# Side-chain swaps in a minibinder against a MarR family regulator

The target was a bacterial DNA-binding transcriptional regulator of the MarR family. Its binding site was mostly helical, with a stretch of leucines and alanines alongside basic side chains and a few loop residues.

Target sequence: MSEIEKIDEVIHGRLRLAIMAYLANAESGSFNELMDALGASKGNLSVQIRKLEDAGYIEVDKRIVARKTLTTCRLTKDGKAAFRTYLDNLTSMLGLPTPK

Starting binder, 93 residues: NKMLEKLLKLLKKWLKAKTDEEIRKLIEEAQKLMKEAIEEIKKEGEEMRRKLRMILNSVYIQYLVALLELMGLGGETDEEEEERERREREHHQ

This is the structural model for those sequences.
Amino acid sequence: MSEIEKIDEVIHGRLRLAIMAYLANAESGSFNELMDALGASKGNLSVQIRKLEDAGYIEVDKRIVARKTLTTCRLTKDGKAAFRTYLDNLTSMLGLPTPK
Amino acid sequence: NKMLEKLLKLLKKWLKAKTDEEIRKLIEEAQKLMKEAIEEIKKEGEEMRRKLRMILNSVYIQYLVALLELMGLGGETDEEEEERERREREHHQ
Repeated sequence: MSEIEKIDEVIHGRLRLAIMAYLANAESGSFNELMDALGASKGNLSVQIRKLEDAGYIEVDKRIVARKTLTTCRLTKDGKAAFRTYLDNLTSMLGLPTPK
Repeated sequence: NKMLEKLLKLLKKWLKAKTDEEIRKLIEEAQKLMKEAIEEIKKEGEEMRRKLRMILNSVYIQYLVALLELMGLGGETDEEEEERERREREHHQ
């Protein structure tokens, strides 16, 4: 199997990758925190979060705080493992060190 | 923090870049900024150092993907993916 065939296409989307990277370091992030940090539109961010959730890579918690919905995202165990595999494959293809 | 703002701005540019020329310019900018960030991290306190490392890792990952994109190995953009999915729904009607 070629190196490119091993690339996780769910993670290999630009915004999805940015979400995964953010959550890997921050442990959790609200919808608004992700939107502000990544400069993403509300609609696109919502779509990409749903794709990550459908893949089992993030869990999404929705609560009502001060009469508003607070959406908080966190990597699942599967998401953390898939992200590490993605980074290993990516850096291997390029001959570069994997970030910690 | 001025370095943190620069790194976040660069990350946002990556998400919007569409042409090979834009990607090449961002690769050059990322290389320079990552070198500066590594030195700036040494000067910062623990909390700011953690924040800088978090965003620097994200910039480095995007830099790696940009290299792949110039090799023709990038995935669909968000816009291309949405357009394909919309066309698939229209064909069902």

Nothing here was measured: the structures were predicted, and each swap's effect was inferred by computation. Every mutant was made from the best design so far, and only improvements were carried forward.

## 1. M48E

Met48, in binder helix 3, had no steady contact with the target. After M48E, the binder was predicted to hold on about as tightly as the starting design. Glutamate found no partner either, which probably explained the indifference.

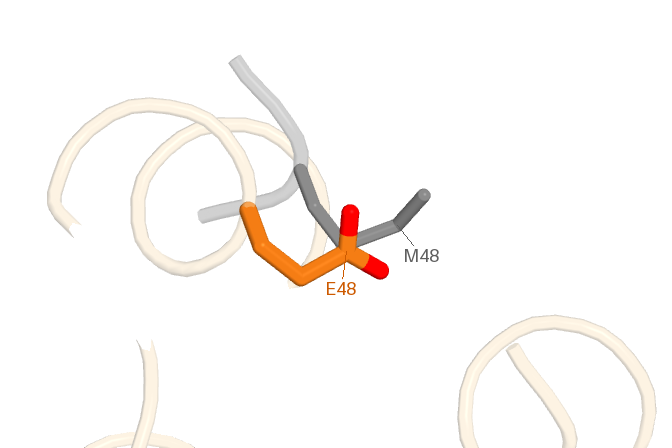
M48E, with the old side chain gray and the new one orange; target residues, otherwise blue, are too distant to appear. Dashes in these pictures mark polar contacts in a single prediction; the text counts only contacts that most of the models share.

## 2. L73T

Leu73, in a binder loop, lay against target Ile4 and made a backbone hydrogen bond to target His12. The predicted effect of L73T on affinity was detrimental. The mutant could not be placed reliably, but threonine may have been too short and polar to cover Ile4.

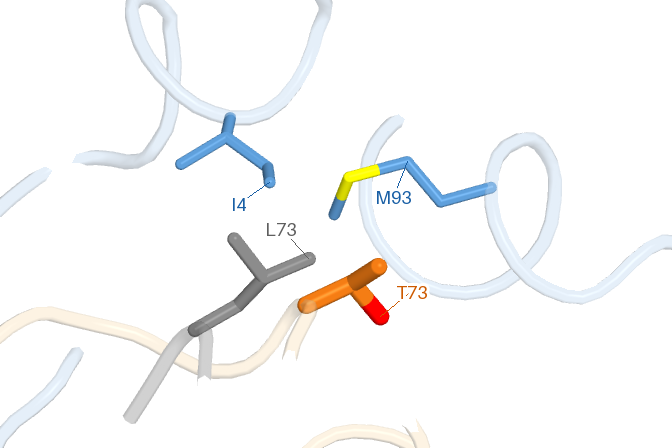
L73T beside target Ile4 and Met93.

## 3. V65L

Val65, in binder helix 3, sat against target Leu17 and Leu90. Given V65L, the binder was expected to bind far worse. No dependable pose emerged. Since leucine kept the hydrophobic character, its extra bulk in a confined space was the likely problem.

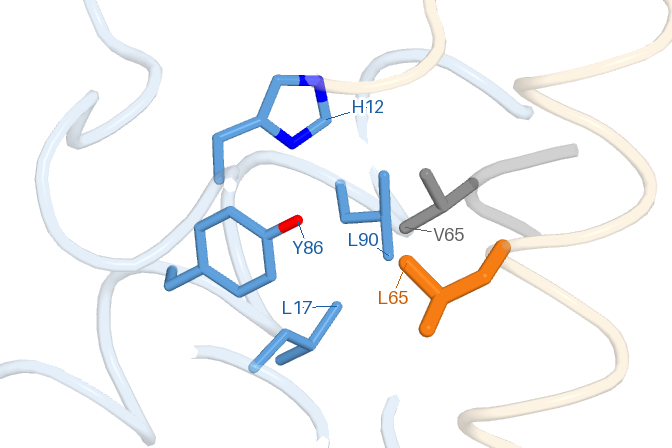
V65L among target His12, Leu17, Tyr86 and Leu90.

## 4. L67V

Further along that helix, Leu67 touched target Leu94. Against the best design so far, L67V ranked lower for predicted binding. Its placement was uncertain, though valine plausibly fell short of Leu94, and it also suits a helix less well.

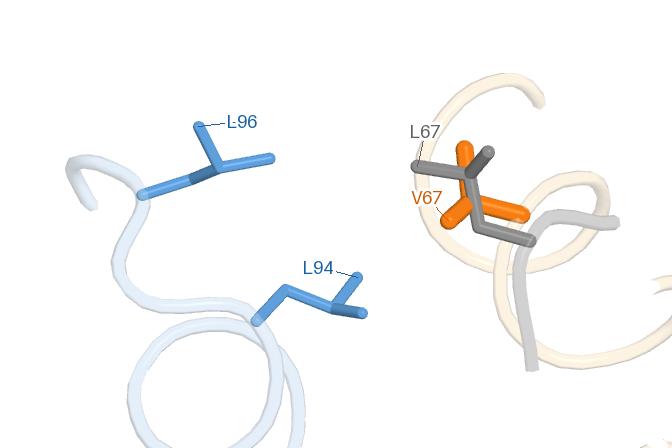
L67V near target Leu94 and Leu96.

## 5. L64I

Leu64, also in binder helix 3, nestled among target Leu90, Leu94 and Leu96. After L64I, the modelled grip was looser than that of the best design so far. The new contacts could not be trusted. The two residues are isomers, so the leucine cluster was probably sensitive to where the side chain branched.

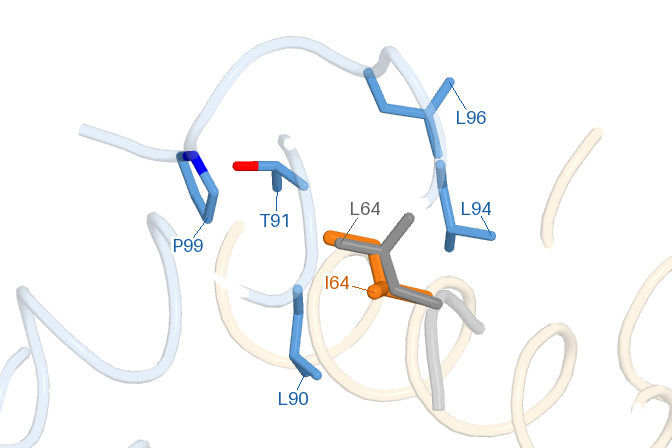
L64I with target Leu90, Thr91, Leu94, Leu96 and Pro99.

## 6. L68K

One turn on, binder Leu68 met target Leu90, Met93 and Leu94. The computed effect of L68K on affinity was strongly detrimental. There was no convincing pose to inspect, but burying a charge against these hydrophobic side chains would presumably have been costly.

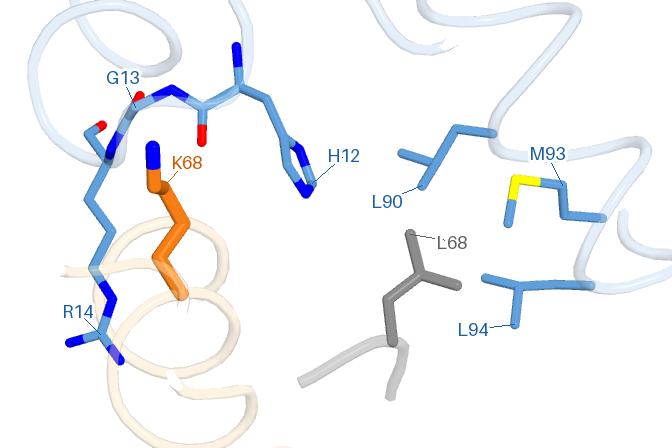
L68K laid onto the earlier design's pose, near target His12, Arg14, Leu90, Met93 and Leu94.

## 7. K18Y

Lys18, in the loop after binder helix 1, only grazed target Arg14. With K18Y, the binder was expected to bind worse. The tyrosine's position remained unsettled, and so faint an original contact did not explain the loss.

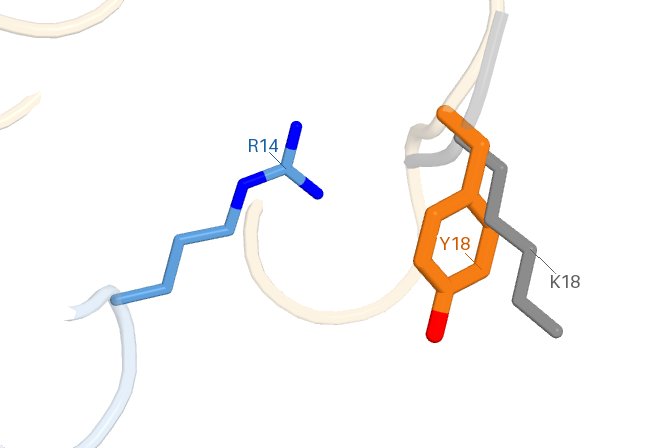
K18Y beside target Arg14.

## 8. S58T

Ser58, in binder helix 3, just brushed target Ala21 and Tyr22. Compared with the best design so far, S58T ranked higher for predicted binding, and it was kept.

Threonine rested on target Ala21. Elsewhere, binder Leu8 gained contact with target Ala37, and binder Ile55 with target Tyr22. The added methyl group probably filled space over the small alanine and helped the neighbouring surfaces settle together.

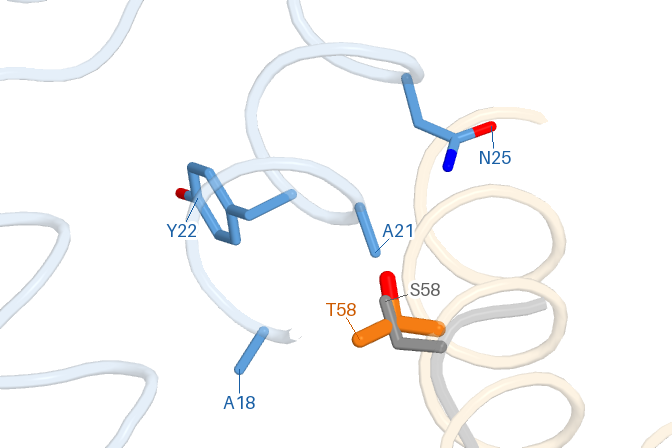
S58T with target Ala18, Ala21, Tyr22 and Asn25.

## 9. W14M and M54I

Trp14, in binder helix 1, hydrogen-bonded through its backbone to target Arg14, while Met54, in helix 3, lay across target Tyr22, Asn25 and Ala26. After both swaps, the binder was predicted to hold on far more tightly than the best design so far, and both were carried forward.

Each new residue kept its predecessor's contacts. Binder Lys12 gained target Ala37, and binder Leu15 traded target Leu15 for Ala18 while adding a backbone hydrogen bond to target Arg14. Binder Tyr60 lost its hydrogen bond to the backbone of target Pro97. Helix 1 may have seated better, but neither swap could be credited alone.

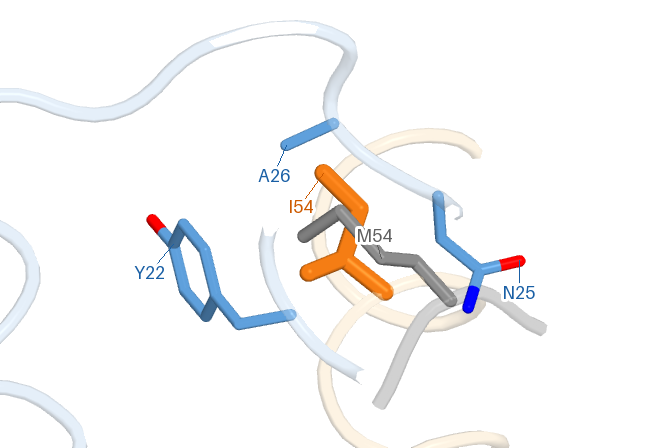
M54I against target Tyr22, Asn25 and Ala26.

## 10. E85Y

Glu85, in binder helix 4, formed a salt bridge with target Lys51. Essentially no effect on affinity was predicted for E85Y. Tyrosine leaned on the same lysine, and binder Asp78 lost its hydrogen bond to target Asn44. The ring's packing may have offset the lost polar interactions.

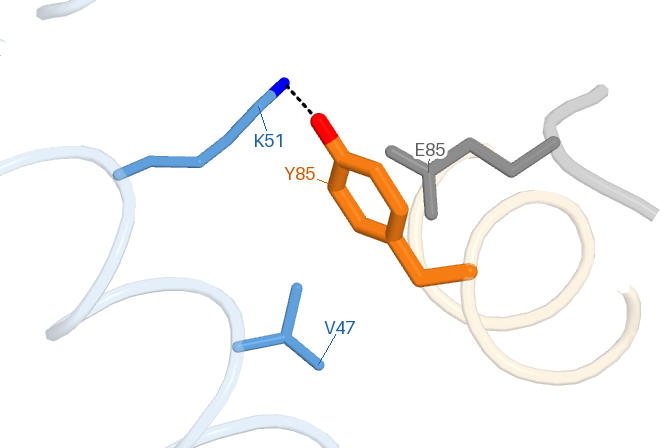
E85Y near target Val47 and Lys51, with the old binder laid onto the new pose.

## 11. L8A

Leu8, in binder helix 1, touched target Ala37. Given L8A, the binder was expected to bind worse. Alanine no longer reached the target, and binder Leu11, Lys12 and Ile55 lost target Leu38, Ala37 and Tyr22, respectively. The leucine apparently supported packing beyond its own small contact.

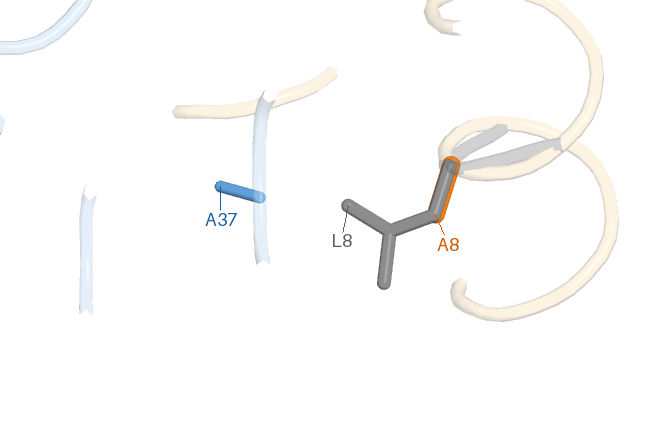
L8A opposite target Ala37.

## 12. M14D and Y60I

Binder Met14 made a backbone hydrogen bond to target Arg14, and Tyr60, in helix 3, lay on target Pro99. Against the best design so far, the double mutant ranked far lower for predicted binding.

Asp14 kept the backbone bond, but Ile60 had no steady partner. Binder Leu15 lost its hydrogen bond to target Arg14, and binder Lys12 and Leu67 came away from target Ala37 and Leu94. Removing the ring from the proline, putting aspartate in helix 1, or both could have been responsible.

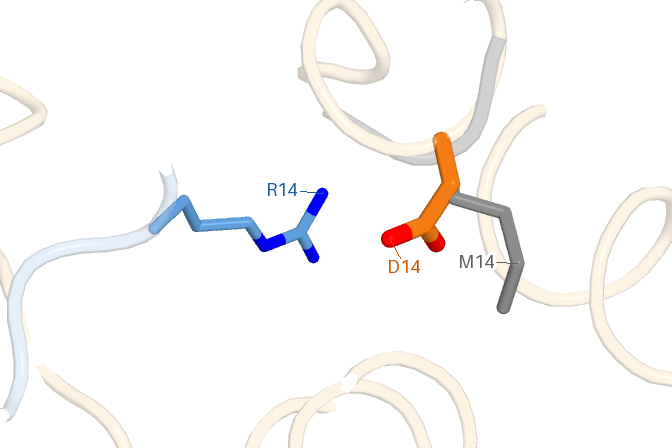
M14D beside target Arg14.

## 13. K32E

Lys32, in binder helix 2, made no lasting target contact. After K32E, the modelled hold was about as tight as that of the best design so far. Glutamate also stayed clear, probably too far away for the charge reversal to matter.

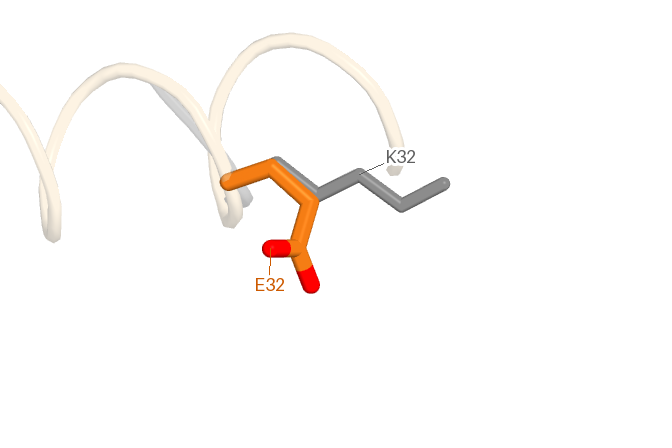
K32E, with no target residue near enough to draw.

## 14. K12Y

Lys12, in binder helix 1, hydrogen-bonded to the backbone of target Asp36 and ran along Ala37, Leu38 and Gly39. The predicted effect of K12Y on affinity was unfavorable. Tyrosine retained only Gly39, and binder Leu11 lost target Leu38. A rigid ring seemingly could not follow the surface to that backbone as flexible lysine had.

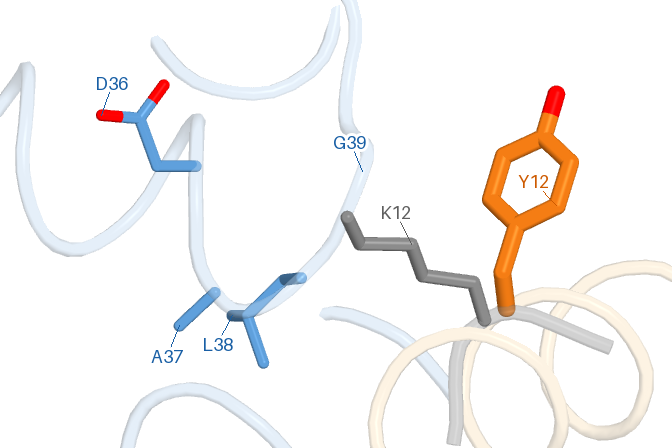
K12Y with target Asp36, Ala37, Leu38 and Gly39.

## 15. L68V

Binder Leu68 still contacted target Leu90, Met93 and Leu94. With L68V, the binder was expected to bind much as before. Valine kept both leucines but lost Met93. Binder Leu73 let go of target Ile4 and His12, and binder Leu15 lost its hydrogen bond to target Arg14. Set beside L68K, this suggested that hydrophobicity mattered more than length here, though why the other losses cost so little was unclear.

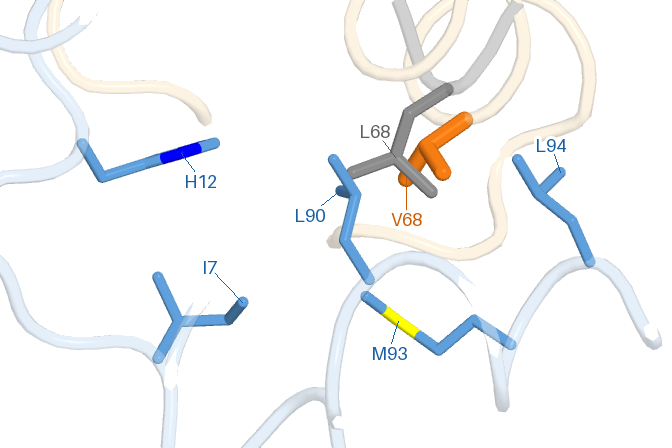
L68V among target Ile7, His12, Leu90, Met93 and Leu94.

## 16. V65N

Binder Val65 now touched only target Leu17. Benchmarked against the best design so far, V65N ranked higher for predicted binding, and it was kept. Asparagine touched the same leucine with no new hydrogen bond, so the contacts did not explain the gain. Together with V65L, it suggested a spot that accepted polarity but not leucine's bulk.

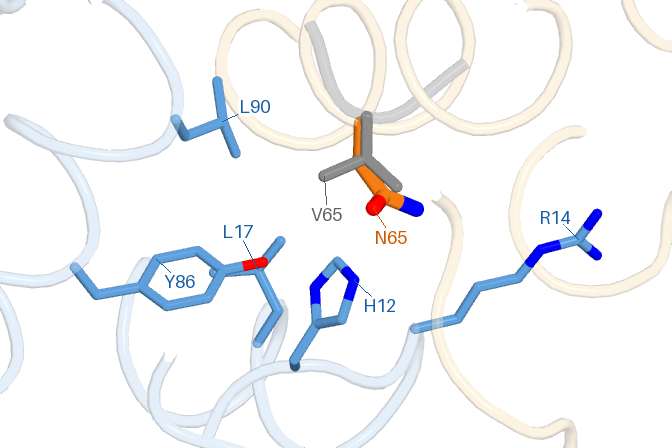
V65N with target His12, Arg14, Leu17, Tyr86 and Leu90.

## 17. Q62M

Gln62, in binder helix 3, hydrogen-bonded to the backbone of target Arg14. After Q62M, the binder was predicted to hold on about as tightly as the best design so far. Methionine instead lay against target Arg14, Leu17 and Ala18, while binder Thr58 lost Ala18. It looked like an even trade of a hydrogen bond for packing.

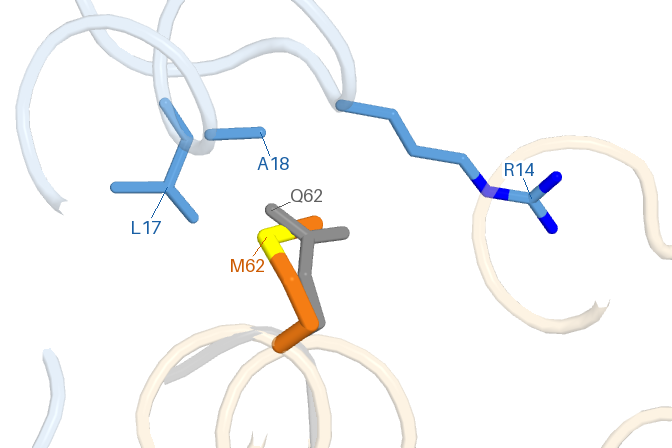
Q62M against target Arg14, Leu17 and Ala18.

## What this target wants from a binder

The best design overall carried W14M, M54I, S58T and V65N, and ranked far above the start for predicted binding.

Final sequence: NKMLEKLLKLLKKMLKAKTDEEIRKLIEEAQKLMKEAIEEIKKEGEEMRRKLRIILNTVYIQYLNALLELMGLGGETDEEEEERERREREHHQ

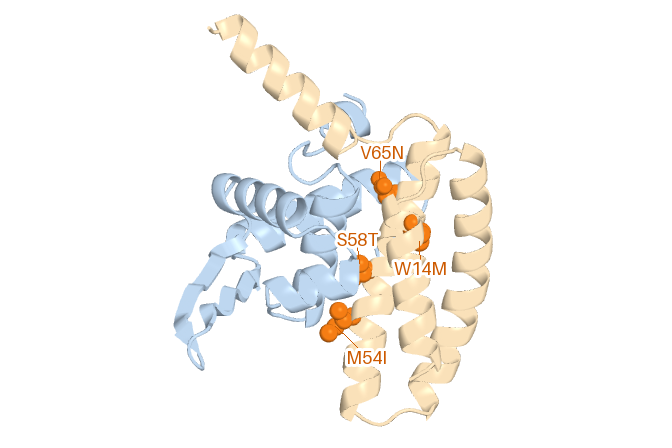
The final complex, with the target pale blue, the binder pale orange and the side chains that differ from the start as orange spheres.

The predictions favor a closely fitted binder helix 3. On the target's patch around Leu90 and Leu94, that means leucine at binder positions 64 and 67, and leucine or valine at 68. They also favor threonine at 58 over target Ala21 and asparagine at 65 beside target Leu17, with either glutamine or methionine at 62. Binder Met14 and Ile54 are supported only as a pair.

Around this core, they favor keeping binder Leu8 and Lys12 near target Ala37, and Lys18 and Leu73 in the binder's loops. Binder Glu69 and Glu81 pair with the target's basic residues in the model but were never varied, while the salt bridge from Glu85 appears replaceable.

The changes to avoid, on these predictions, are above all lysine at 68, leucine at 65, and aspartate at 14 combined with isoleucine at 60. Glutamate at the distant positions 32 and 48 is expected to make little difference.